Reading a nanobody interface, substitution by substitution

The target is the nucleotidyl transferase AbiEii toxin of a Type IV TA system from Actinomycetes.

Target sequence: MPNLPDHHRRLLADALTAGQPFGLALMGGYAVQAHGIVHRPSQDLDFATEHPAAMSQIIEHVTRSLSERGWHVSVIDIAPLKARFLATDPATGSACEVDLLKEVLWRPPALLDIGPVLDLDDLMGTKVRALGDRGLARDAIDVHAARHRYSTAELESLAARRPEEFDLQELHDRLESLEWISDMEFEAYGLDTAAITELRNWAQDWLDDLAQRLAEPYAEPDE

Starting nanobody, numbered sequentially along the chain: EVQLLESGGGEVQPGGSLRLSCAASGFTFSRYSLSWYRQAPGKQREWVSVIFRRGITHYAESVKGRFTISRDNAKNTLYLQMSSLRAEDTAVYYCVRHLRPSARDPNNPNNYWGQGTLVTVKP

Structure prediction before any mutation:
Amino acid sequence: MPNLPDHHRRLLADALTAGQPFGLALMGGYAVQAHGIVHRPSQDLDFATEHPAAMSQIIEHVTRSLSERGWHVSVIDIAPLKARFLATDPATGSACEVDLLKEVLWRPPALLDIGPVLDLDDLMGTKVRALGDRGLARDAIDVHAARHRYSTAELESLAARRPEEFDLQELHDRLESLEWISDMEFEAYGLDTAAITELRNWAQDWLDDLAQRLAEPYAEPDE
Amino acid sequence: EVQLLESGGGEVQPGGSLRLSCAASGFTFSRYSLSWYRQAPGKQREWVSVIFRRGITHYAESVKGRFTISRDNAKNTLYLQMSSLRAEDTAVYYCVRHLRPSARDPNNPNNYWGQGTLVTVKP
């Protein structure tokens, strides 16, 4: 993984070790890179677990183990299905946000050189959900990067496997809204004009297909 | 007949607030995305904010954190809450209905425009 800074690499390894009793696996942007799907910068580490223990128990164990390994850990937020903390290396002052998420996985994690990583099917289901739920430039970039491995119908199906109801109307609206995200937001991830145009055309094709299936009005016919 | 009727414009001091409204009729309001655009004297029309049918919003960089777009589908009304107003916000503000595929380009022929309401922020 060429875009993994040394302090993120150390934290990733330590967090996977700390979270081993809870079956933590890497997800998010670094997981998409670990599968070789995309080569964009990432800033955060994200981990998934299926373990039934309360999130408060999991984060208490993981943060304690990281502290014992020399990290300075500050918990930002704890909710039943998601927790966030900041891990700082006191020797360098380098910090990284870490998310832990409760997930339902359909396949066992892939065992890569960096450790357990979500299977690509499960990972892409989470990325399509992120695209539909928040629709950030990086969400579109990650899903677009998988276009040669998955059809848009397959991507929708992977998202629909997750226990929360998957709202195709919300996905439709987020794909439409990509036109309203500035080129600058995509450029921040290293996309040039041609890459942005290709991404927007891909999103438009998906949007057109969704609109047909959802019976949504497009431009009115000529009078 | 499609109609978009803006109101709520006026004169305001810098740092002040205004709320614009756009009353819509002649179409099924809840099925369309809607925007505010503005045109300052001597300038081209500029996109300000969009709200999608289910509440997804986007803002021009120049207004992020100061303006809030909202809609009330029961009242067929689009709103723009403007705060921390600056002299450069002086413009005619237009309510716009988008057909799909929507586009930020004001010259998109599928856009339906209201008559506009003037906002003047005194120097």

All structures and binding effects here come from computation rather than measurement.

What does p.Ile56Asn + p.Arg100Gly do to the starting nanobody? Its Ile56, in CDR2, rests against target Asp173 and Arg174. Its Arg100, in CDR3, contacts target His172, Glu176 and Tyr218, forms a salt bridge with Glu216, and hydrogen-bonds to the backbone at Pro217 and Ala219.

Prediction: The candidate ranks far lower, and no reliable binding pose emerges. Removing arginine's extensive contacts is a plausible cause, though the substitutions cannot be judged separately.

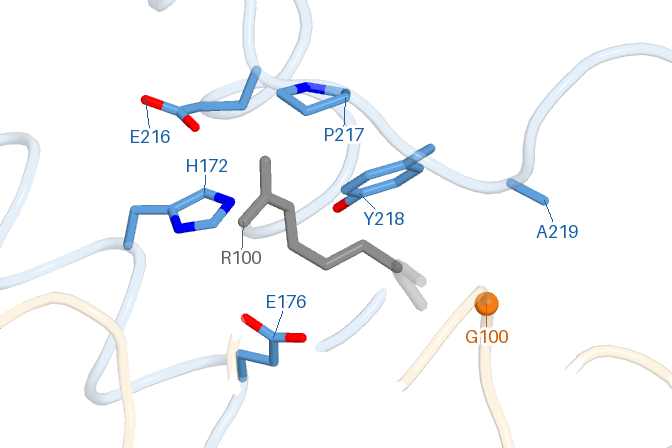
Binder p.Arg100Gly, overlaid on the earlier pose near target His172, Glu176 and Glu216 to Ala219, with the old side chain gray, the new one orange and target residues blue. These views use one predicted model apiece and draw its polar contacts as dashes; the text goes by what most predictions agree on, which may be fewer bonds.

The binder's Arg31, in CDR1, only grazes target Pro217. How does p.Arg31Thr fare?

Prediction: The predicted effect is positive, making this the best design so far. Thr31 has no lasting target contact, and binder Ser102 loses its hydrogen bond to target Glu176, so the contacts do not explain the gain.

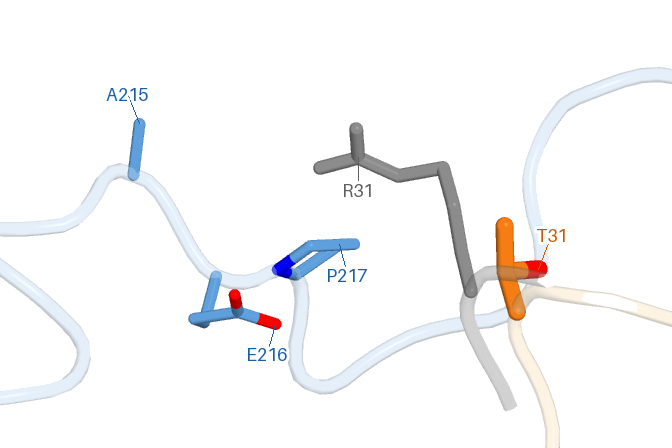
Binder p.Arg31Thr beside target Ala215, Glu216 and Pro217.

In CDR3, Leu99 brushes target Glu220, while Ser102 leans on and hydrogen-bonds to target Trp180. What follows from p.Leu99Val + p.Ser102Arg?

Prediction: A predicted loss. Val99 meets target Ala219, and Arg102 hardly reaches target Glu179. Binder Arg100 trades its bonds to target Glu216 and Pro217 for contacts with Leu207 and Asp208, and binder Pro101 leaves target Tyr218. This rearrangement of the loop may be the cost.

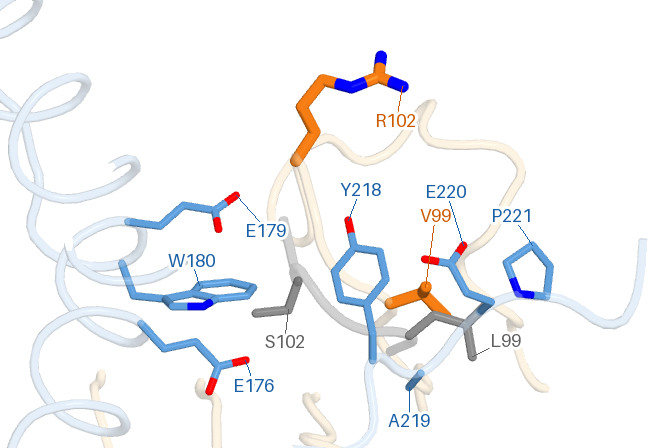
Binder p.Leu99Val + p.Ser102Arg among target Glu176, Glu179, Trp180 and Tyr218 to Pro221.

How does CDR2 respond to p.Arg53Asn + p.His58Phe? Its Arg53 forms a salt bridge with target Glu216, and its His58 hydrogen-bonds to target Ser177 while nestling against Trp180 and Ile181.

Prediction: The pair is predicted to destabilize the complex greatly, and the binder cannot be placed with confidence. Asparagine lacks the charge and phenylalanine the hydrogen-bonding groups of the residues they replace, and either loss could matter.

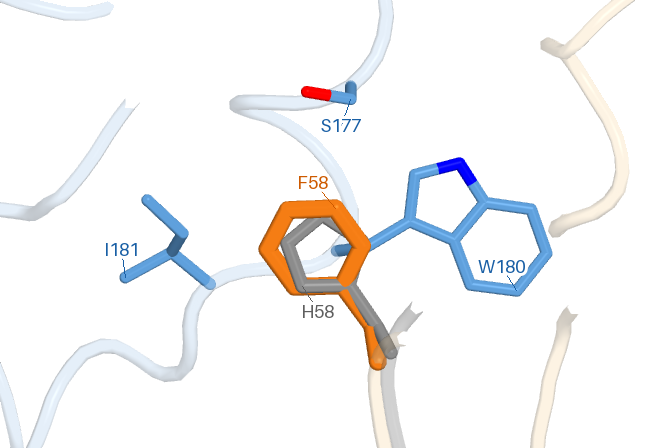
Binder p.His58Phe with target Ser177, Trp180 and Ile181.

The binder's Val50, in CDR2, sits against target Trp180, and its Leu99 skims target Glu220. Where does p.Val50Phe + p.Leu99Lys rank?

Prediction: It ranks far lower, with no dependable pose to inspect. A bulky ring may crowd the target's tryptophan, although the lysine could also contribute.

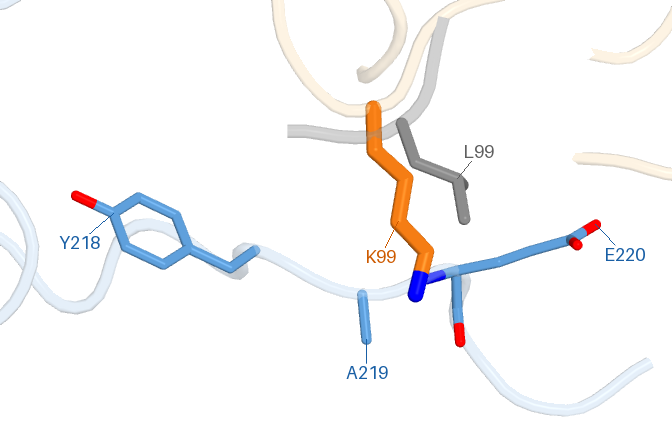
Binder p.Leu99Lys, overlaid on the earlier pose near target Tyr218, Ala219 and Glu220.

What about p.Tyr32Leu + p.Val50Asp? The binder's Tyr32, in CDR1, lightly touches target Glu220 and Pro221, while its Val50 lies against target Trp180.

Prediction: The predicted loss is large, and the binding arrangement is uncertain. Burying a charge beside tryptophan is probably costly, but the aspartate's share is not isolated.

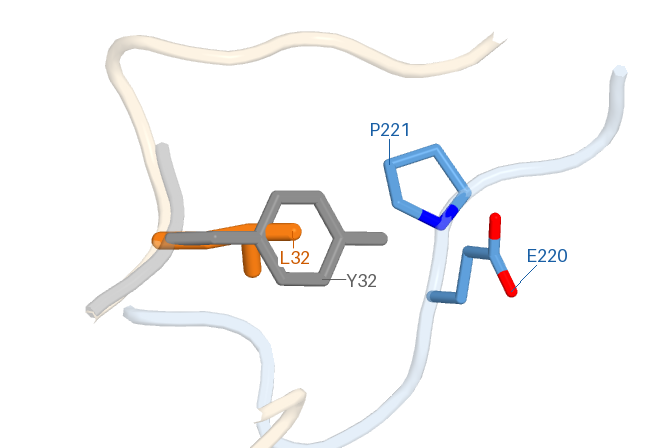
Binder p.Tyr32Leu, overlaid on the earlier pose near target Glu220 and Pro221.

Phe52 in CDR2 lies along a target helix, at Glu176, Ser177 and Trp180. What is the effect of p.Phe52Leu?

Prediction: It is predicted to stabilize the complex and joins Thr31 in the best design so far. Leu52 still contacts target Glu176 and Ser177. Binder Arg53 gains a salt bridge to target Glu176, binder Tyr32 reaches target Ala219, and the backbone of binder Ala103 bonds to target Glu179, although binder Arg100 loses its bonds to target Glu216 and Pro217. A smaller side chain may let the loops settle more comfortably on the helix.

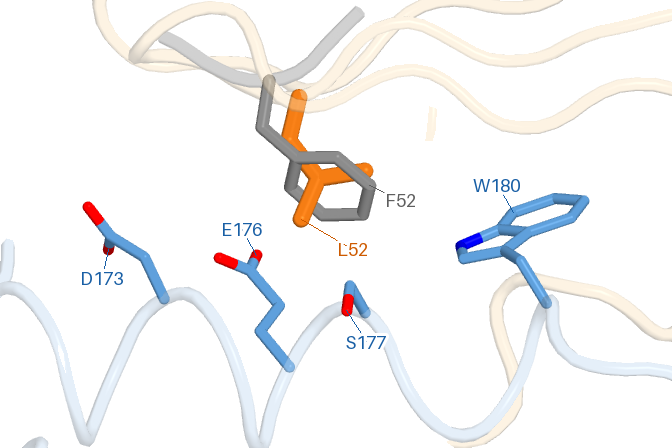
Binder p.Phe52Leu beside target Asp173, Glu176, Ser177 and Trp180.

The binder's Thr31 now just reaches target Ala219, and its Val50 still meets target Trp180. How does p.Thr31Val + p.Val50Gly compare?

Prediction: This candidate ranks lower. Val31 settles against target Ala219, but Gly50 makes little contact with target Trp180. Binder Leu52 and Ala103 now touch that ring, perhaps without making up for the missing valine.

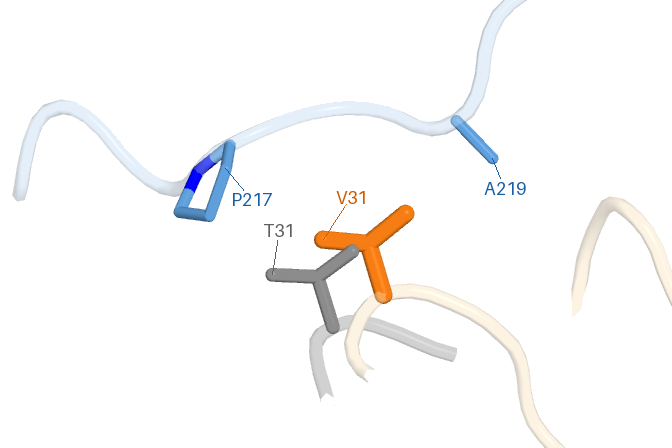
Binder p.Thr31Val with target Pro217 and Ala219.

What happens with p.Phe27Gly + p.Arg100Gly? Phe27 in CDR1 grazes target Asp222. Binder Arg100 now forms a salt bridge with target Glu176 and lies against Leu207 and Tyr218.

Prediction: The predicted effect is negative. Neither glycine keeps a persistent target contact. The lost arginine contacts seem the likelier cause, though glycine could also loosen either loop.

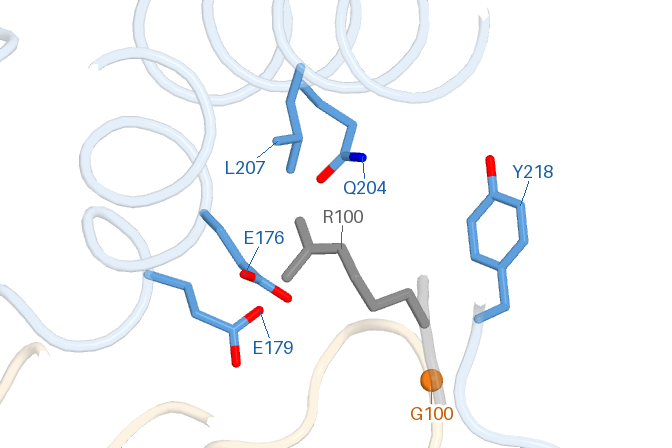
Binder p.Arg100Gly among target Glu176, Glu179, Gln204, Leu207 and Tyr218.

Binder Ser102 now has only a glancing contact with target Glu179. What does p.Ser102Arg do alone?

Prediction: The rank is essentially unchanged, and serine stays. Arg102 touches target Glu179 just as lightly, suggesting that an opposite charge adds little unless it forms a steady pair.

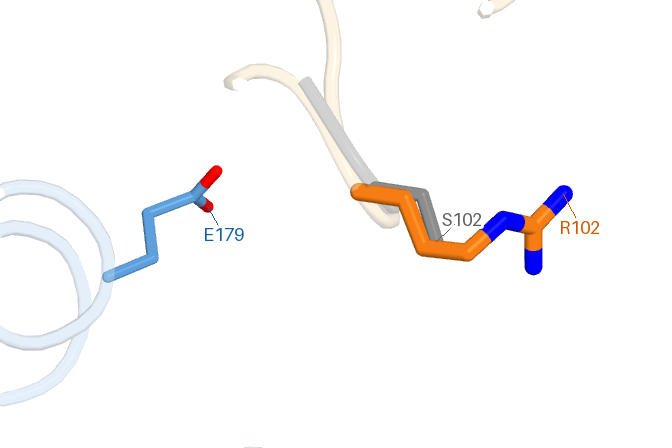
Binder p.Ser102Arg next to target Glu179.

The binder's Ile56 covers target Asp173 and Arg174, and its Leu99 rests on target Ala219. Which way does p.Ile56Leu + p.Leu99Asn move the design?

Prediction: It ranks lower. Leu56 keeps the same partners, while Asn99 contacts target Pro221 in place of Ala219. A polar amide may suit this loop less well, or leucine's different branching may fit the helix less closely.

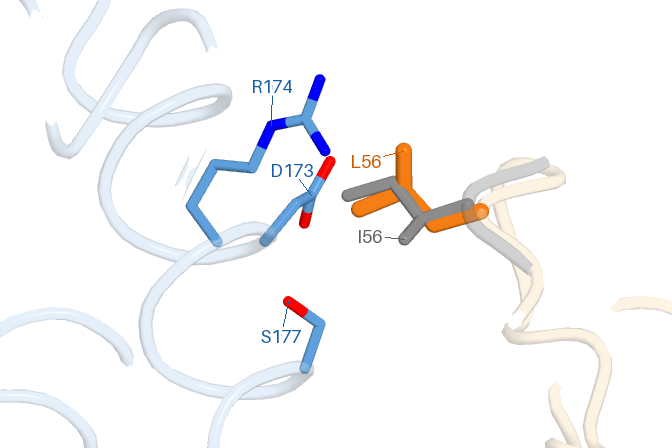
Binder p.Ile56Leu beside target Asp173, Arg174 and Ser177.

What comes of p.Arg53Phe, given that binder Arg53 forms salt bridges with target Glu176 and Glu216?

Prediction: The substitution is predicted to destabilize the complex. Phe53 merely brushes target Asp173, Glu176 and Glu216. This acidic patch appears to favor a positive charge, which an uncharged ring cannot supply.

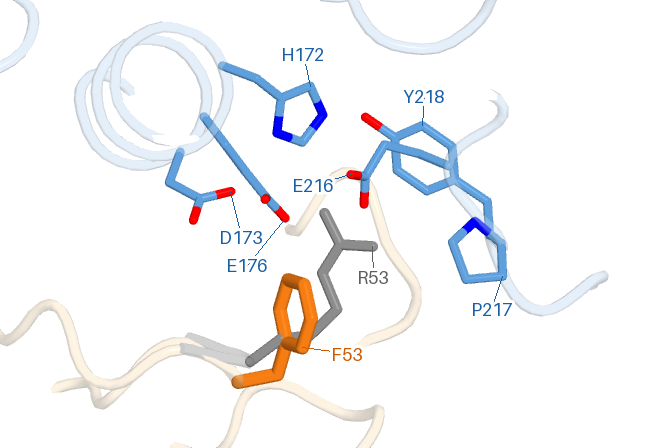
Binder p.Arg53Phe among target His172, Asp173, Glu176 and Glu216 to Tyr218.

Binder Arg100 offers a charge to target Glu176 and packing surface to Leu207 and Tyr218. How does p.Arg100Val do?

Prediction: The result is a predicted loss. Val100 only skims target Glu179, and the backbone of binder Arg104 loses its hydrogen bond to that glutamate. Valine seems to lack the reach and charge for this site.

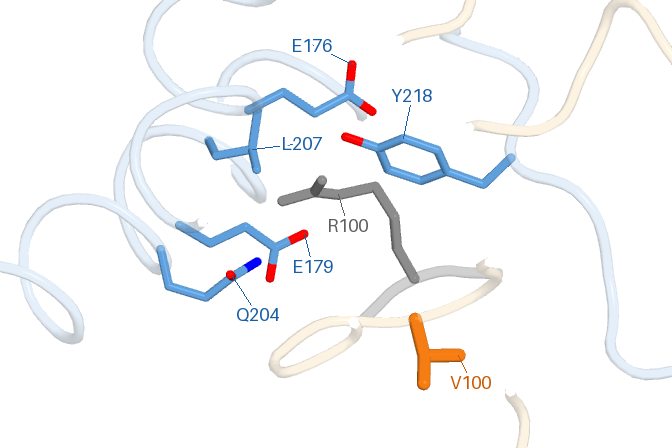
Binder p.Arg100Val with target Glu176, Glu179, Gln204, Leu207 and Tyr218.

Farther along CDR3, Arg104 lies against target Trp180 and hydrogen-bonds to target Glu179 through both its backbone and its side chain. What does p.Arg104His bring?

Prediction: Its predicted effect is negative. His104 keeps the bond from its own backbone and rests on target Glu179, but the side-chain bond and the contact with target Trp180 disappear. Histidine is probably too short to supply them.

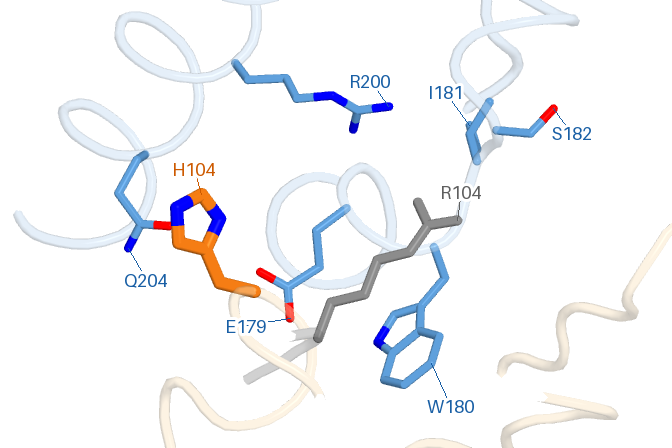
Binder p.Arg104His near target Glu179 to Ser182, Arg200 and Gln204.

How do p.Ile56Leu + p.Arg100Gly behave together? Binder Ile56 contacts target Asp173 and Arg174, and binder Arg100 spans target Glu176, Leu207 and Tyr218.

Prediction: The combination ranks lower. Leu56 retains its neighbors, whereas Gly100 keeps only a faint contact with target Tyr218. This fits a preference for arginine there, without excluding a cost from the leucine.

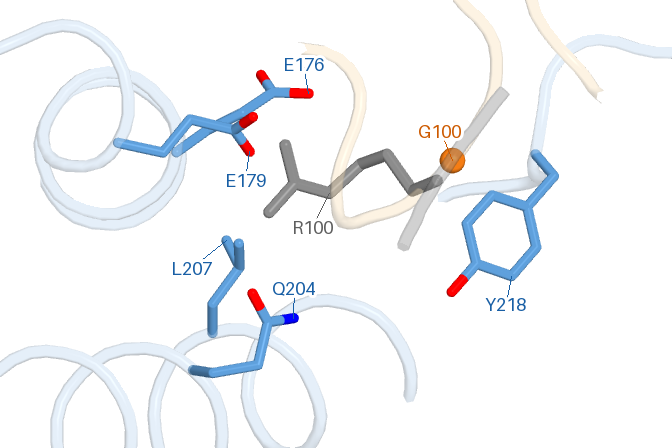
Binder p.Arg100Gly beside target Glu176, Glu179, Gln204, Leu207 and Tyr218.

The binder's Thr31 lightly touches target Ala219, and its Leu52 sits on target Glu176 and Ser177. Where does p.Thr31Arg + p.Leu52Ile land?

Prediction: The candidate ranks higher, and both substitutions are kept. Arg31 hydrogen-bonds to the backbone of target Ala215 and leans on Pro217, while Ile52 meets target Asp173 and Glu176. Binder Tyr32 shifts from target Ala219 to Pro217, binder Leu99 also reaches that proline, and binder Ser33 bonds to target Glu176. A better joint fit to helix and loop may explain the gain, which belongs to the pair.

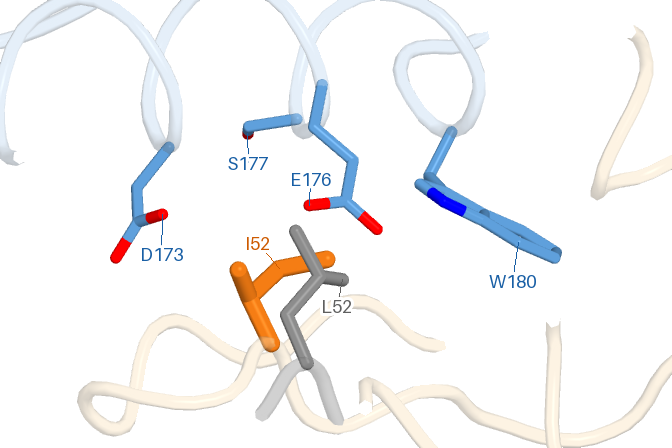
Binder p.Leu52Ile with target Asp173, Glu176, Ser177 and Trp180.

This candidate is the best overall and ranks far higher than the start. With Arg31 restored, it differs from the start only by p.Phe52Ile.

Final sequence: EVQLLESGGGEVQPGGSLRLSCAASGFTFSRYSLSWYRQAPGKQREWVSVIIRRGITHYAESVKGRFTISRDNAKNTLYLQMSSLRAEDTAVYYCVRHLRPSARDPNNPNNYWGQGTLVTVKP

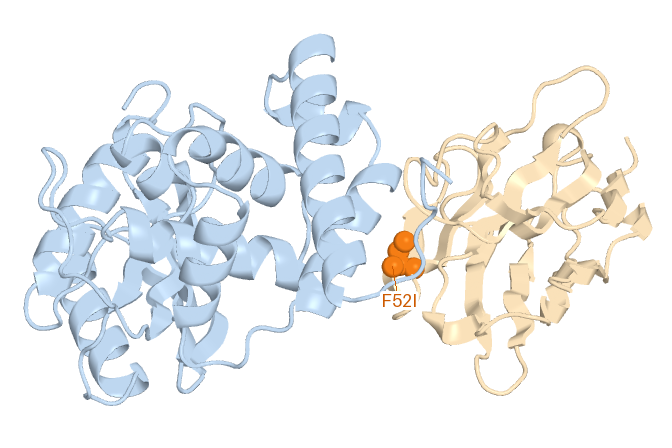
The whole final complex, with the target pale blue, the binder pale orange and the changed side chain, Ile52, as orange spheres.

The predictions favor a binder that holds both the target's helical face from Asp173 to Trp180 and its loop from Ala215 to Ala219. In the confidently modelled final interface, binder Trp47, Val50, His58, His98 and Arg104 surround target Trp180, and binder His58 hydrogen-bonds to target Ser177. Aliphatic side chains appear to suit the helix: isoleucine or leucine over phenylalanine at binder position 52, alongside Val50 and Ile56. Binder Arg31, Tyr32, Leu99, Arg100 and Pro101 line the target loop, though the preference at position 31 seems to depend on context.

Single substitutions support keeping arginine at binder position 53, facing target Glu176 and Glu216, and at positions 100 and 104, where its length probably matters. The predictions argue against shorter or uncharged replacements at these sites. On the weaker evidence of paired substitutions, they also discourage a bulky, acidic or absent side chain at binder position 50, polar residues at 56 and 99, and the loss of hydrogen bonding at 58.